# Annotated substitutions in a nanobody against a Chloroflexota phosphatase-family protein

The target is a dual specificity protein phosphatase family protein from Chloroflexota.

Target sequence: MCAKGQNLLAWVEERLYAAGGEHIPATWADFADSTGIGAILHLSGGGPEPFLGPTPRRFLWLRVEDEKLAGMEDRRLAAEFIHASLEAGEKVLLHSTEGRHRTRWAYVAYGLYVGRKLSRVLREAAEKPWLAPYHTDRDLWRAFQEHSKAVRLN

Starting nanobody: QVQLVESGGGSVQAGGSLRLSCAASGVTISNLFMGWFRQAPGKQREFVAAIEPDGDSTYYADSVKGRFTITRDNAKNTMYLQMDSLKPEDTAVYYCNADDEEDDNYDSDYWGQGTQVTVSS

Co-folded model of the target and the binder:
Amino acid sequence: MCAKGQNLLAWVEERLYAAGGEHIPATWADFADSTGIGAILHLSGGGPEPFLGPTPRRFLWLRVEDEKLAGMEDRRLAAEFIHASLEAGEKVLLHSTEGRHRTRWAYVAYGLYVGRKLSRVLREAAEKPWLAPYHTDRDLWRAFQEHSKAVRLN
Amino acid sequence: QVQLVESGGGSVQAGGSLRLSCAASGVTISNLFMGWFRQAPGKQREFVAAIEPDGDSTYYADSVKGRFTITRDNAKNTMYLQMDSLKPEDTAVYYCNADDEEDDNYDSDYWGQGTQVTVSS
Repeated sequence: MCAKGQNLLAWVEERLYAAGGEHIPATWADFADSTGIGAILHLSGGGPEPFLGPTPRRFLWLRVEDEKLAGMEDRRLAAEFIHASLEAGEKVLLHSTEGRHRTRWAYVAYGLYVGRKLSRVLREAAEKPWLAPYHTDRDLWRAFQEHSKAVRLN
Repeated sequence: QVQLVESGGGSVQAGGSLRLSCAASGVTISNLFMGWFRQAPGKQREFVAAIEPDGDSTYYADSVKGRFTITRDNAKNTMYLQMDSLKPEDTAVYYCNADDEEDDNYDSDYWGQGTQVTVSS
């Protein structure tokens, strides 16, 4: 059990959180009220659990079973959703079955999308809040970084 | 002041070749991540190729893989893009880009002003 919370909710950075588990969809109305989270990026291969009560104000489900198989478009959609939700003033939850690998994947995608350097983002993904080595394909991330750079105005 | 200046563009028939150069001044390219981007009229700018500071790792867009080769010459402070088997869809303005990988500042990127490549049928 994580010492930070019984619900395995981890703070990633200002207004950005990561978690796993089935209990969040099952208790969504109460969870949202207590945390103020209004936007969810849900990462699952089989489809989201039914959310009890009204749909989150902003919700994106991406069918990502294994980050190694996720393509450029999945990375872009995840990053754009996170960025747009934060710009809209929402608190954002990155949610997957376990709240570990795929939520880190989404965090890295977001960081590169907004122009953070790959070496720094990967180091951060290994340290917080997951406190675990991050084994990922650096070449796939480099390709995404270059795609993001091409469309970003300097 | 840092400047990147592209050269080597021009008009060529389909199937032909061109070599683009990106000469840098005011900065030493040996520690920079460098690349080529292109923009066709009415289209969004797209990635073409990139090369790591060490010179051993290169990346290519799928549309140019096997036809284009990126290289660098640190002694001349210049990056190159060899473009072979050119197609009309390669017609675009080509820009070079340089980035200090260890700098978190978004303004650390440098861009050239571009060189036109036109490929006729």

All structures and binding outcomes below are computer estimates; nothing here has been measured in a lab.

## 1. E to D at position 101, N to S at position 105, Y to P at position 106

Annotation for the binder: E to D at position 101, N to S at position 105 and Y to P at position 106 together are predicted to make it bind the target worse. The starting design stays the best design so far.

All three positions are in CDR3 (numbers simply count along each chain). In the starting design, E101 forms a salt bridge with the target's R142, Y106 rests against the target's G115, and N105 only grazes the target's K117. The variant has no reliably modelled bound arrangement, so its new contacts can't be read. One possible reason is that aspartate, though still negative, is shorter than glutamate and may reach R142 less well. The three substitutions can't be separated here.

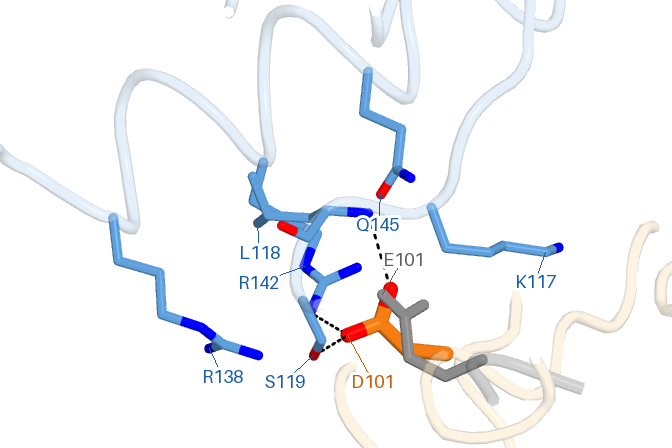
Close-up of E to D at position 101, with the old side chain gray, the new one orange, and target residues including K117, L118 and R142 in blue. In every panel, a dashed line is a polar contact in that particular model; only those that persist from model to model count as bonds in the text.

## 2. F to Y at position 33, Y to Q at position 59, N to Q at position 97

Bottom line on F to Y at position 33, Y to Q at position 59 and N to Q at position 97: poorer predicted binding. The starting design is still the one to build on.

These substitutions are spread over CDR1, CDR2 and CDR3. Before the change, F33 packs against the target's R142 and E146, Y59 lies against the target's D139 and R142, and N97 hydrogen-bonds to the target's K149. Again the model gives no dependable pose for the variant. Glutamine is longer than asparagine, so the N97 hydrogen bond may be disturbed, but no single substitution can be blamed.

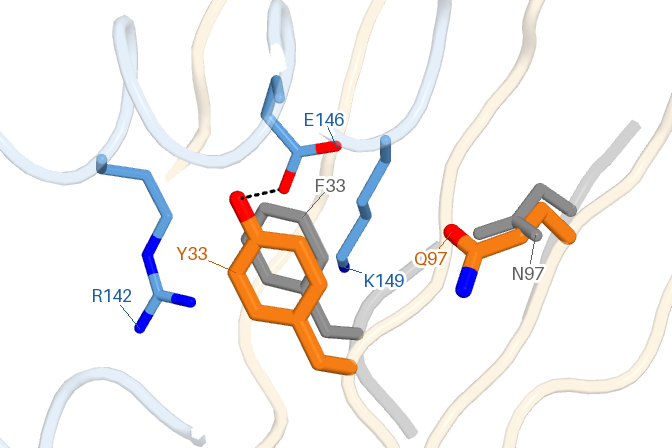
Close-up of F to Y at position 33 and N to Q at position 97, with the target's R142, E146 and K149.

## 3. D to S at position 54, D to E at position 104, D to L at position 107

Carrying D to S at position 54, D to E at position 104 and D to L at position 107, the binder is predicted to bind better than the best design so far, and it takes over that role.

Position 54 is in CDR2 and has no steady target contact before or after. In CDR3, D104 packs against the target's R120, while E104 touches it only lightly. D107 contacts nothing steadily, but L107 packs against the target's R152. Elsewhere, E52 loses its salt bridge with the target's R142, and Y59 loses its contact with the target's D139. The gain may come from leucine's larger nonpolar side chain, which adds contact where aspartate had none, though the three substitutions arrived together.

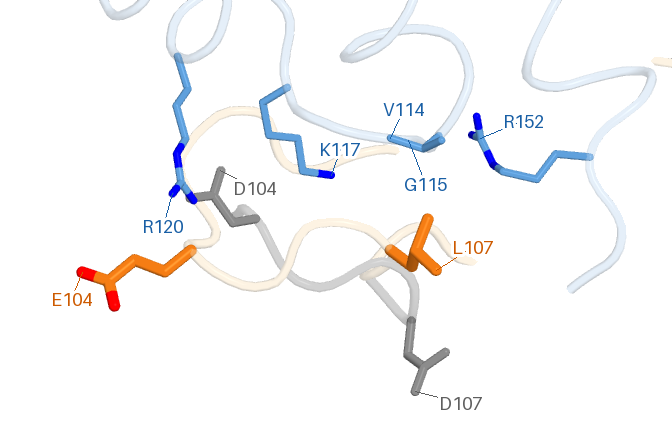
Close-up of D to E at position 104 and D to L at position 107, with target residues including G115, R120 and R152.

## 4. Y to F at position 59, D to E at position 103, N to K at position 105, S to P at position 108

Under Y to F at position 59, D to E at position 103, N to K at position 105 and S to P at position 108, the interface with the target is predicted to become much weaker. The variant is dropped.

In the best design so far, Y59 in CDR2 packs against the target's R142, and the three CDR3 residues D103, N105 and S108 each sit at the edge of contact with the target's K117. No trustworthy pose comes out for the variant. N to K at position 105 places a positive charge near a lysine, which would be expected to repel, but that is only one of four changes.

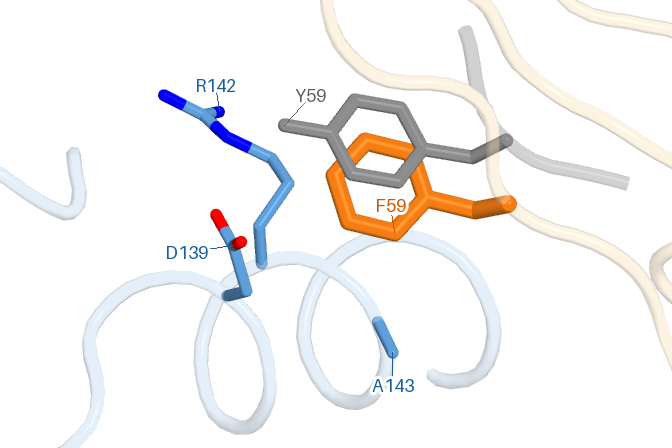
Close-up of Y to F at position 59, with the target's D139, R142 and A143.

## 5. A to V at position 50, D to N at position 100, N to A at position 105, S to P at position 108

When introduced into this binder, A to V at position 50, D to N at position 100, N to A at position 105 and S to P at position 108 are predicted to impair binding to the target severely. The best design so far is unchanged.

A50, in CDR2, lightly touches the target's E146. D100, N105 and S108, in CDR3, are all marginal neighbours of the target's K117. The variant's bound arrangement is too uncertain to interpret. D to N at position 100 removes a negative charge near that lysine, a plausible contributor, but the contacts don't show how much each substitution matters.

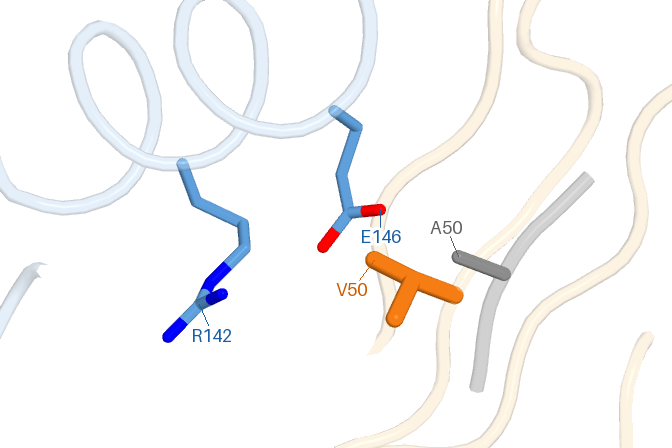
Close-up of A to V at position 50, with the target's R142 and E146.

## 6. S to G at position 54, D to G at position 56, E to D at position 104, L to D at position 107

Quick pass on S to G at position 54, D to G at position 56, E to D at position 104 and L to D at position 107: the set seems to hurt predicted binding. It isn't carried forward.

The two CDR2 positions, 54 and 56, have no steady target contact either way. In CDR3, D104 packs against the target's R120 and gains a salt bridge with the target's R123. L107, however, gives up its packing on the target's R152, and D107 finds nothing to replace it. R45, in the framework, also loses a hydrogen bond to the backbone of the target's K149. The lost leucine contact may outweigh the new salt bridge, which would agree with variant 3.

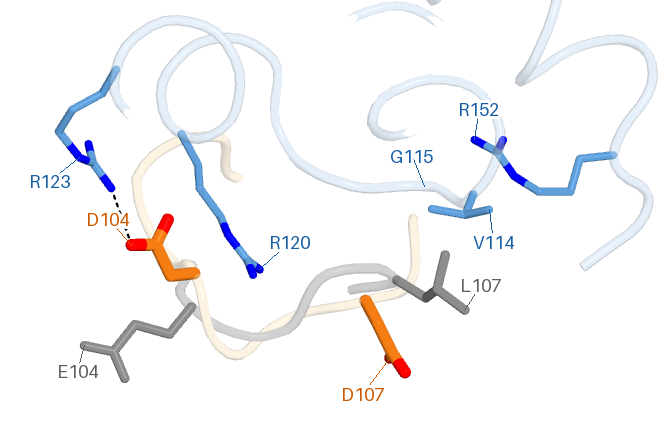
Close-up of E to D at position 104 and L to D at position 107, with target residues including R120, R123 and R152.

## 7. D to F at position 99

Annotation for the binder: D to F at position 99 is predicted to make it bind the target far worse. The best design so far keeps its aspartate.

D99 is in CDR3, where it forms salt bridges with two target lysines, K117 and K149, and also packs against K149. With phenylalanine there, no pose can be relied on. As this is a single substitution, the predicted loss belongs to it. The likely reason is charge: phenylalanine is neutral and can't pair with either lysine.

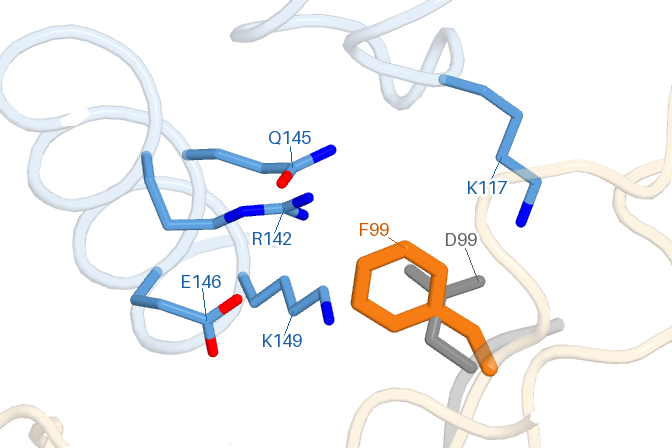
Close-up of D to F at position 99, laid onto the earlier design's pose, with target residues including K117 and K149.

## 8. E to Y at position 101

Bottom line on E to Y at position 101: much poorer predicted binding. Glutamate stays in the best design so far.

E101, in CDR3, holds a salt bridge with the target's R142. The tyrosine variant has no confidently modelled interface. Tyrosine is polar at its tip but uncharged, so it can't replace the salt bridge, and its bulky ring may also fit poorly.

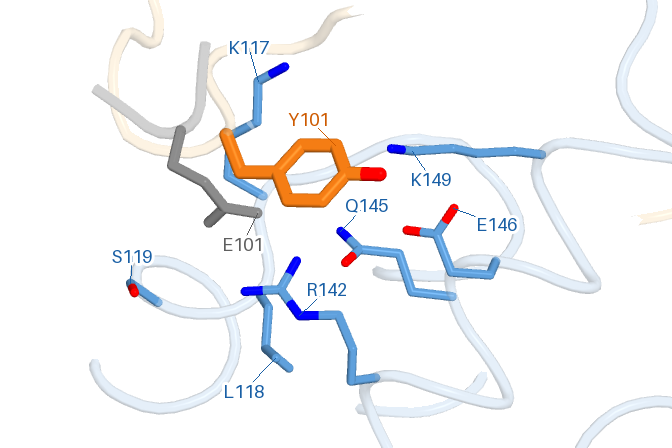
Close-up of E to Y at position 101, laid onto the earlier design's pose, with target residues including K117, L118 and R142.

## 9. S to P at position 108

Carrying S to P at position 108, the binder is predicted to bind worse than the best design so far, which therefore stands.

This variant isolates a substitution already seen in variants 4 and 5. S108, in CDR3, makes slight contact with the target's K117, and P108 makes no steady target contact at all. Proline lacks serine's hydroxyl group, so a small polar side chain near the lysine is lost. The predicted drop is plain rather than large, so proline alone doesn't account for the full falls in those two earlier variants.

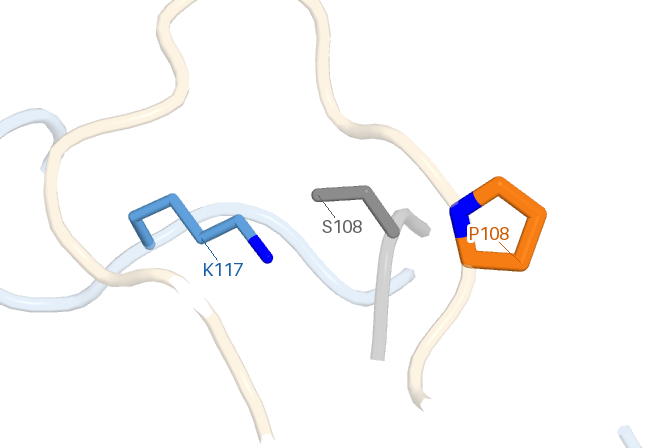
Close-up of S to P at position 108, with the target's K117.

## 10. D to Q at position 100

Under D to Q at position 100, the interface with the target is predicted to become weaker. The variant isn't kept.

D100 is a CDR3 residue that only skims the target's K117. The glutamine variant yields no dependable pose. Glutamine is polar but neutral, so the loss of a negative charge near a lysine may explain the result, although so slight a contact makes this a tentative reading.

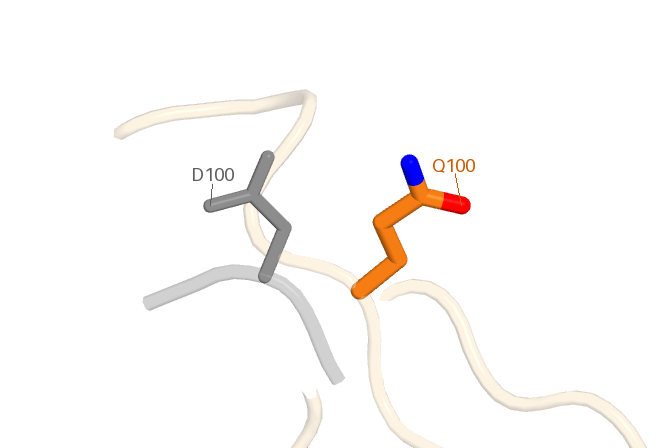
Close-up of D to Q at position 100, where no target residue is close enough to be drawn.

## 11. E to F at position 101

When introduced into this binder, E to F at position 101 is predicted to impair binding to the target strongly. The best design so far still has E101.

The contact at stake is again the CDR3 salt bridge with the target's R142, and again the new interface can't be modelled with confidence. Phenylalanine and tyrosine both lack the negative charge, and both are predicted to do far worse, which suggests that an aromatic ring is a poor substitute for the acid here.

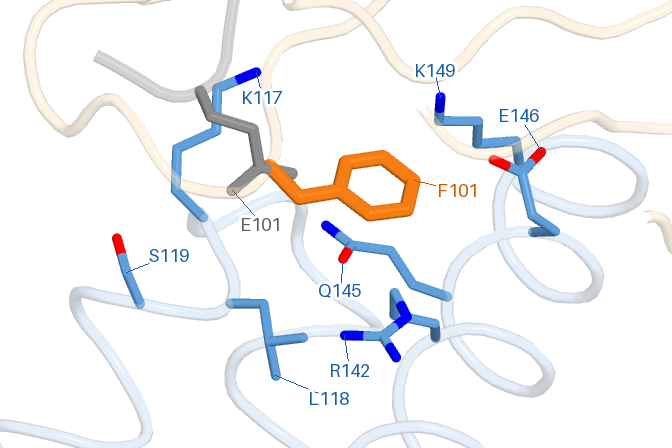
Close-up of E to F at position 101, with target residues including K117, L118 and R142.

## 12. Y to D at position 106

Quick pass on Y to D at position 106: it seems to help predicted binding, and the variant becomes the best design so far.

In CDR3, Y106 packs against the target's R116. D106 instead forms salt bridges with two target arginines, R116 and R120. The neighbouring L107 also gains a backbone-to-backbone hydrogen bond with the target's G115. Exchanging a neutral ring for a negative charge beside two positive residues is a reasonable explanation.

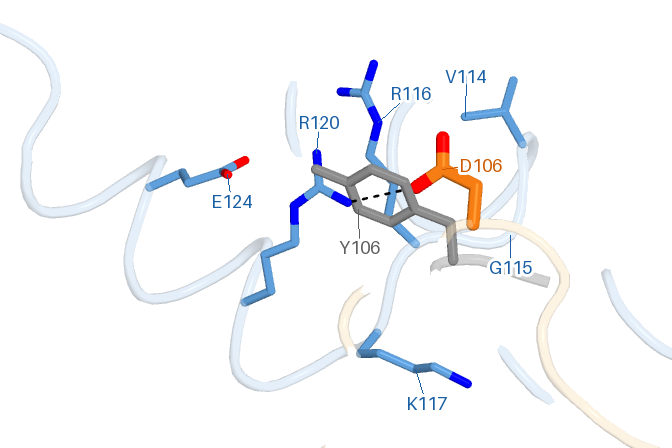
Close-up of Y to D at position 106, with target residues including G115, R116 and R120.

## 13. Y to Q at position 59, D to N at position 103, N to L at position 105, D to P at position 106

Annotation for the binder: Y to Q at position 59, D to N at position 103, N to L at position 105 and D to P at position 106 together are predicted to make it bind the target better. This is now the best design so far.

In CDR2, Y59 packs against the target's R142, while Q59 packs against the target's A143. In CDR3, position 103 goes from a glancing touch to a backbone hydrogen bond with the target's K117. L105 still only brushes K117, and P106 trades both salt bridges for light contacts with the target's V114, G115, R116 and R120.

Other residues shift too. F47 reaches the target's H147, and E101 packs on K117 and hydrogen-bonds to the backbone of L118, while F33 loses the target's E146. These gains may repay the lost salt bridges, but credit can't be divided among the four substitutions.

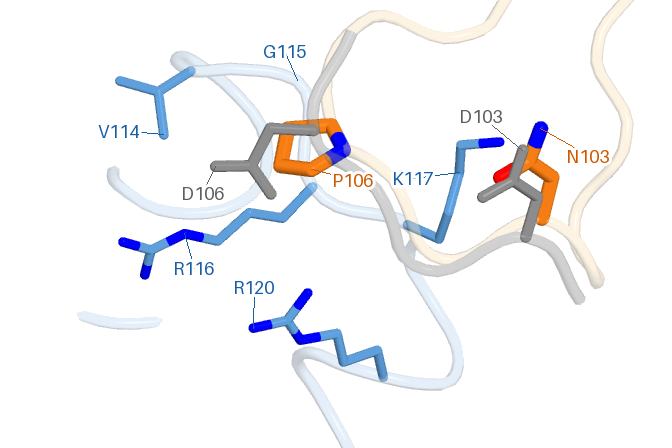
Close-up of D to N at position 103 and D to P at position 106, with target residues including G115, R116, K117 and R120.

## 14. F to W at position 33, D to K at position 99, S to N at position 108

Bottom line on F to W at position 33, D to K at position 99 and S to N at position 108: far poorer predicted binding. Nothing is carried forward.

F33, in CDR1, packs against the target's R142. In CDR3, D99 has its salt bridges with the target's K117 and K149, and S108 hydrogen-bonds to K117. The variant's pose isn't reliable. Lysine at position 99 would face two target lysines with like charge, so it is the leading suspect, in line with variant 7, but this set doesn't isolate it.

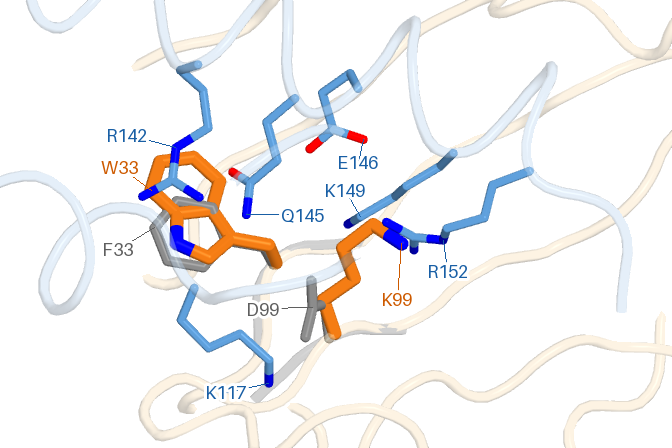
Close-up of F to W at position 33 and D to K at position 99, laid onto the earlier design's pose, with target residues including K117, R142 and K149.

## 15. D to W at position 100, N to Y at position 103, P to S at position 106, L to T at position 107

Carrying D to W at position 100, N to Y at position 103, P to S at position 106 and L to T at position 107, the binder is predicted to bind far worse than the best design so far, so the set is rejected.

All four are in CDR3. D100 and N103 each make a backbone hydrogen bond to the target's K117, P106 makes light contacts, and L107 packs on the target's G115 and R152 while pairing with G115 through the backbone. No bound arrangement is modelled with confidence. Two much bulkier aromatic side chains may disturb this close-fitting loop, though the four effects can't be separated.

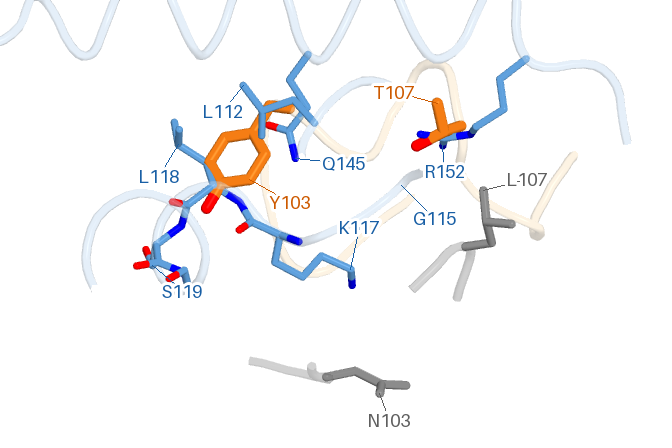
Close-up of N to Y at position 103 and L to T at position 107, laid onto the earlier design's pose, with target residues including G115, K117 and R152.

## The overall best design

Variant 13 is the overall best, predicted to bind far better than the starting design, with moderate confidence in its modelled interface.

Final nanobody: QVQLVESGGGSVQAGGSLRLSCAASGVTISNLFMGWFRQAPGKQREFVAAIEPSGDSTQYADSVKGRFTITRDNAKNTMYLQMDSLKPEDTAVYYCNADDEENELPLSDYWGQGTQVTVSS

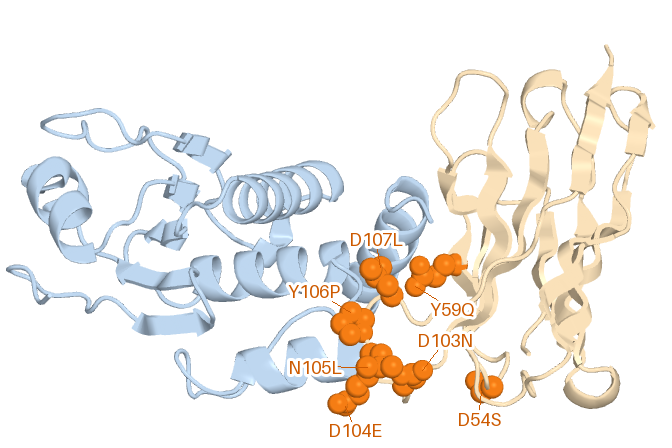
The whole final complex, with the target pale blue, the binder pale orange, and the side chains that differ from the start shown as orange spheres.

## What this target wants from a binder

The predictions favor a CDR3 with well-placed acids, because the target's surface here is rich in lysine and arginine. Position 99 carries the clearest demand: aspartate pairs with K117 and K149, and phenylalanine alone is predicted to be very costly. Position 101 favors glutamate, which reaches R142 and, in the final model, also bonds with L118 and S119. Avoid tyrosine and phenylalanine there; the shorter aspartate is doubtful, having been tried only in company.

Position 100 also favors aspartate, and position 108 favors serine over proline. Position 107 appears to suit leucine, but every test of it came with other changes. Position 106 is more permissive: aspartate helped on its own, and proline later worked as part of a set, so a salt bridge there is useful rather than essential.

Around this loop, F33, F37, F47 and W111 supply nonpolar contact, and R45 hydrogen-bonds to the target's backbone. Of these, only F33 was varied, always alongside other changes, so keeping them is the cautious choice. Above all, the predictions advise against giving up negative charge next to the target's lysines and R142 unless new contacts clearly replace it.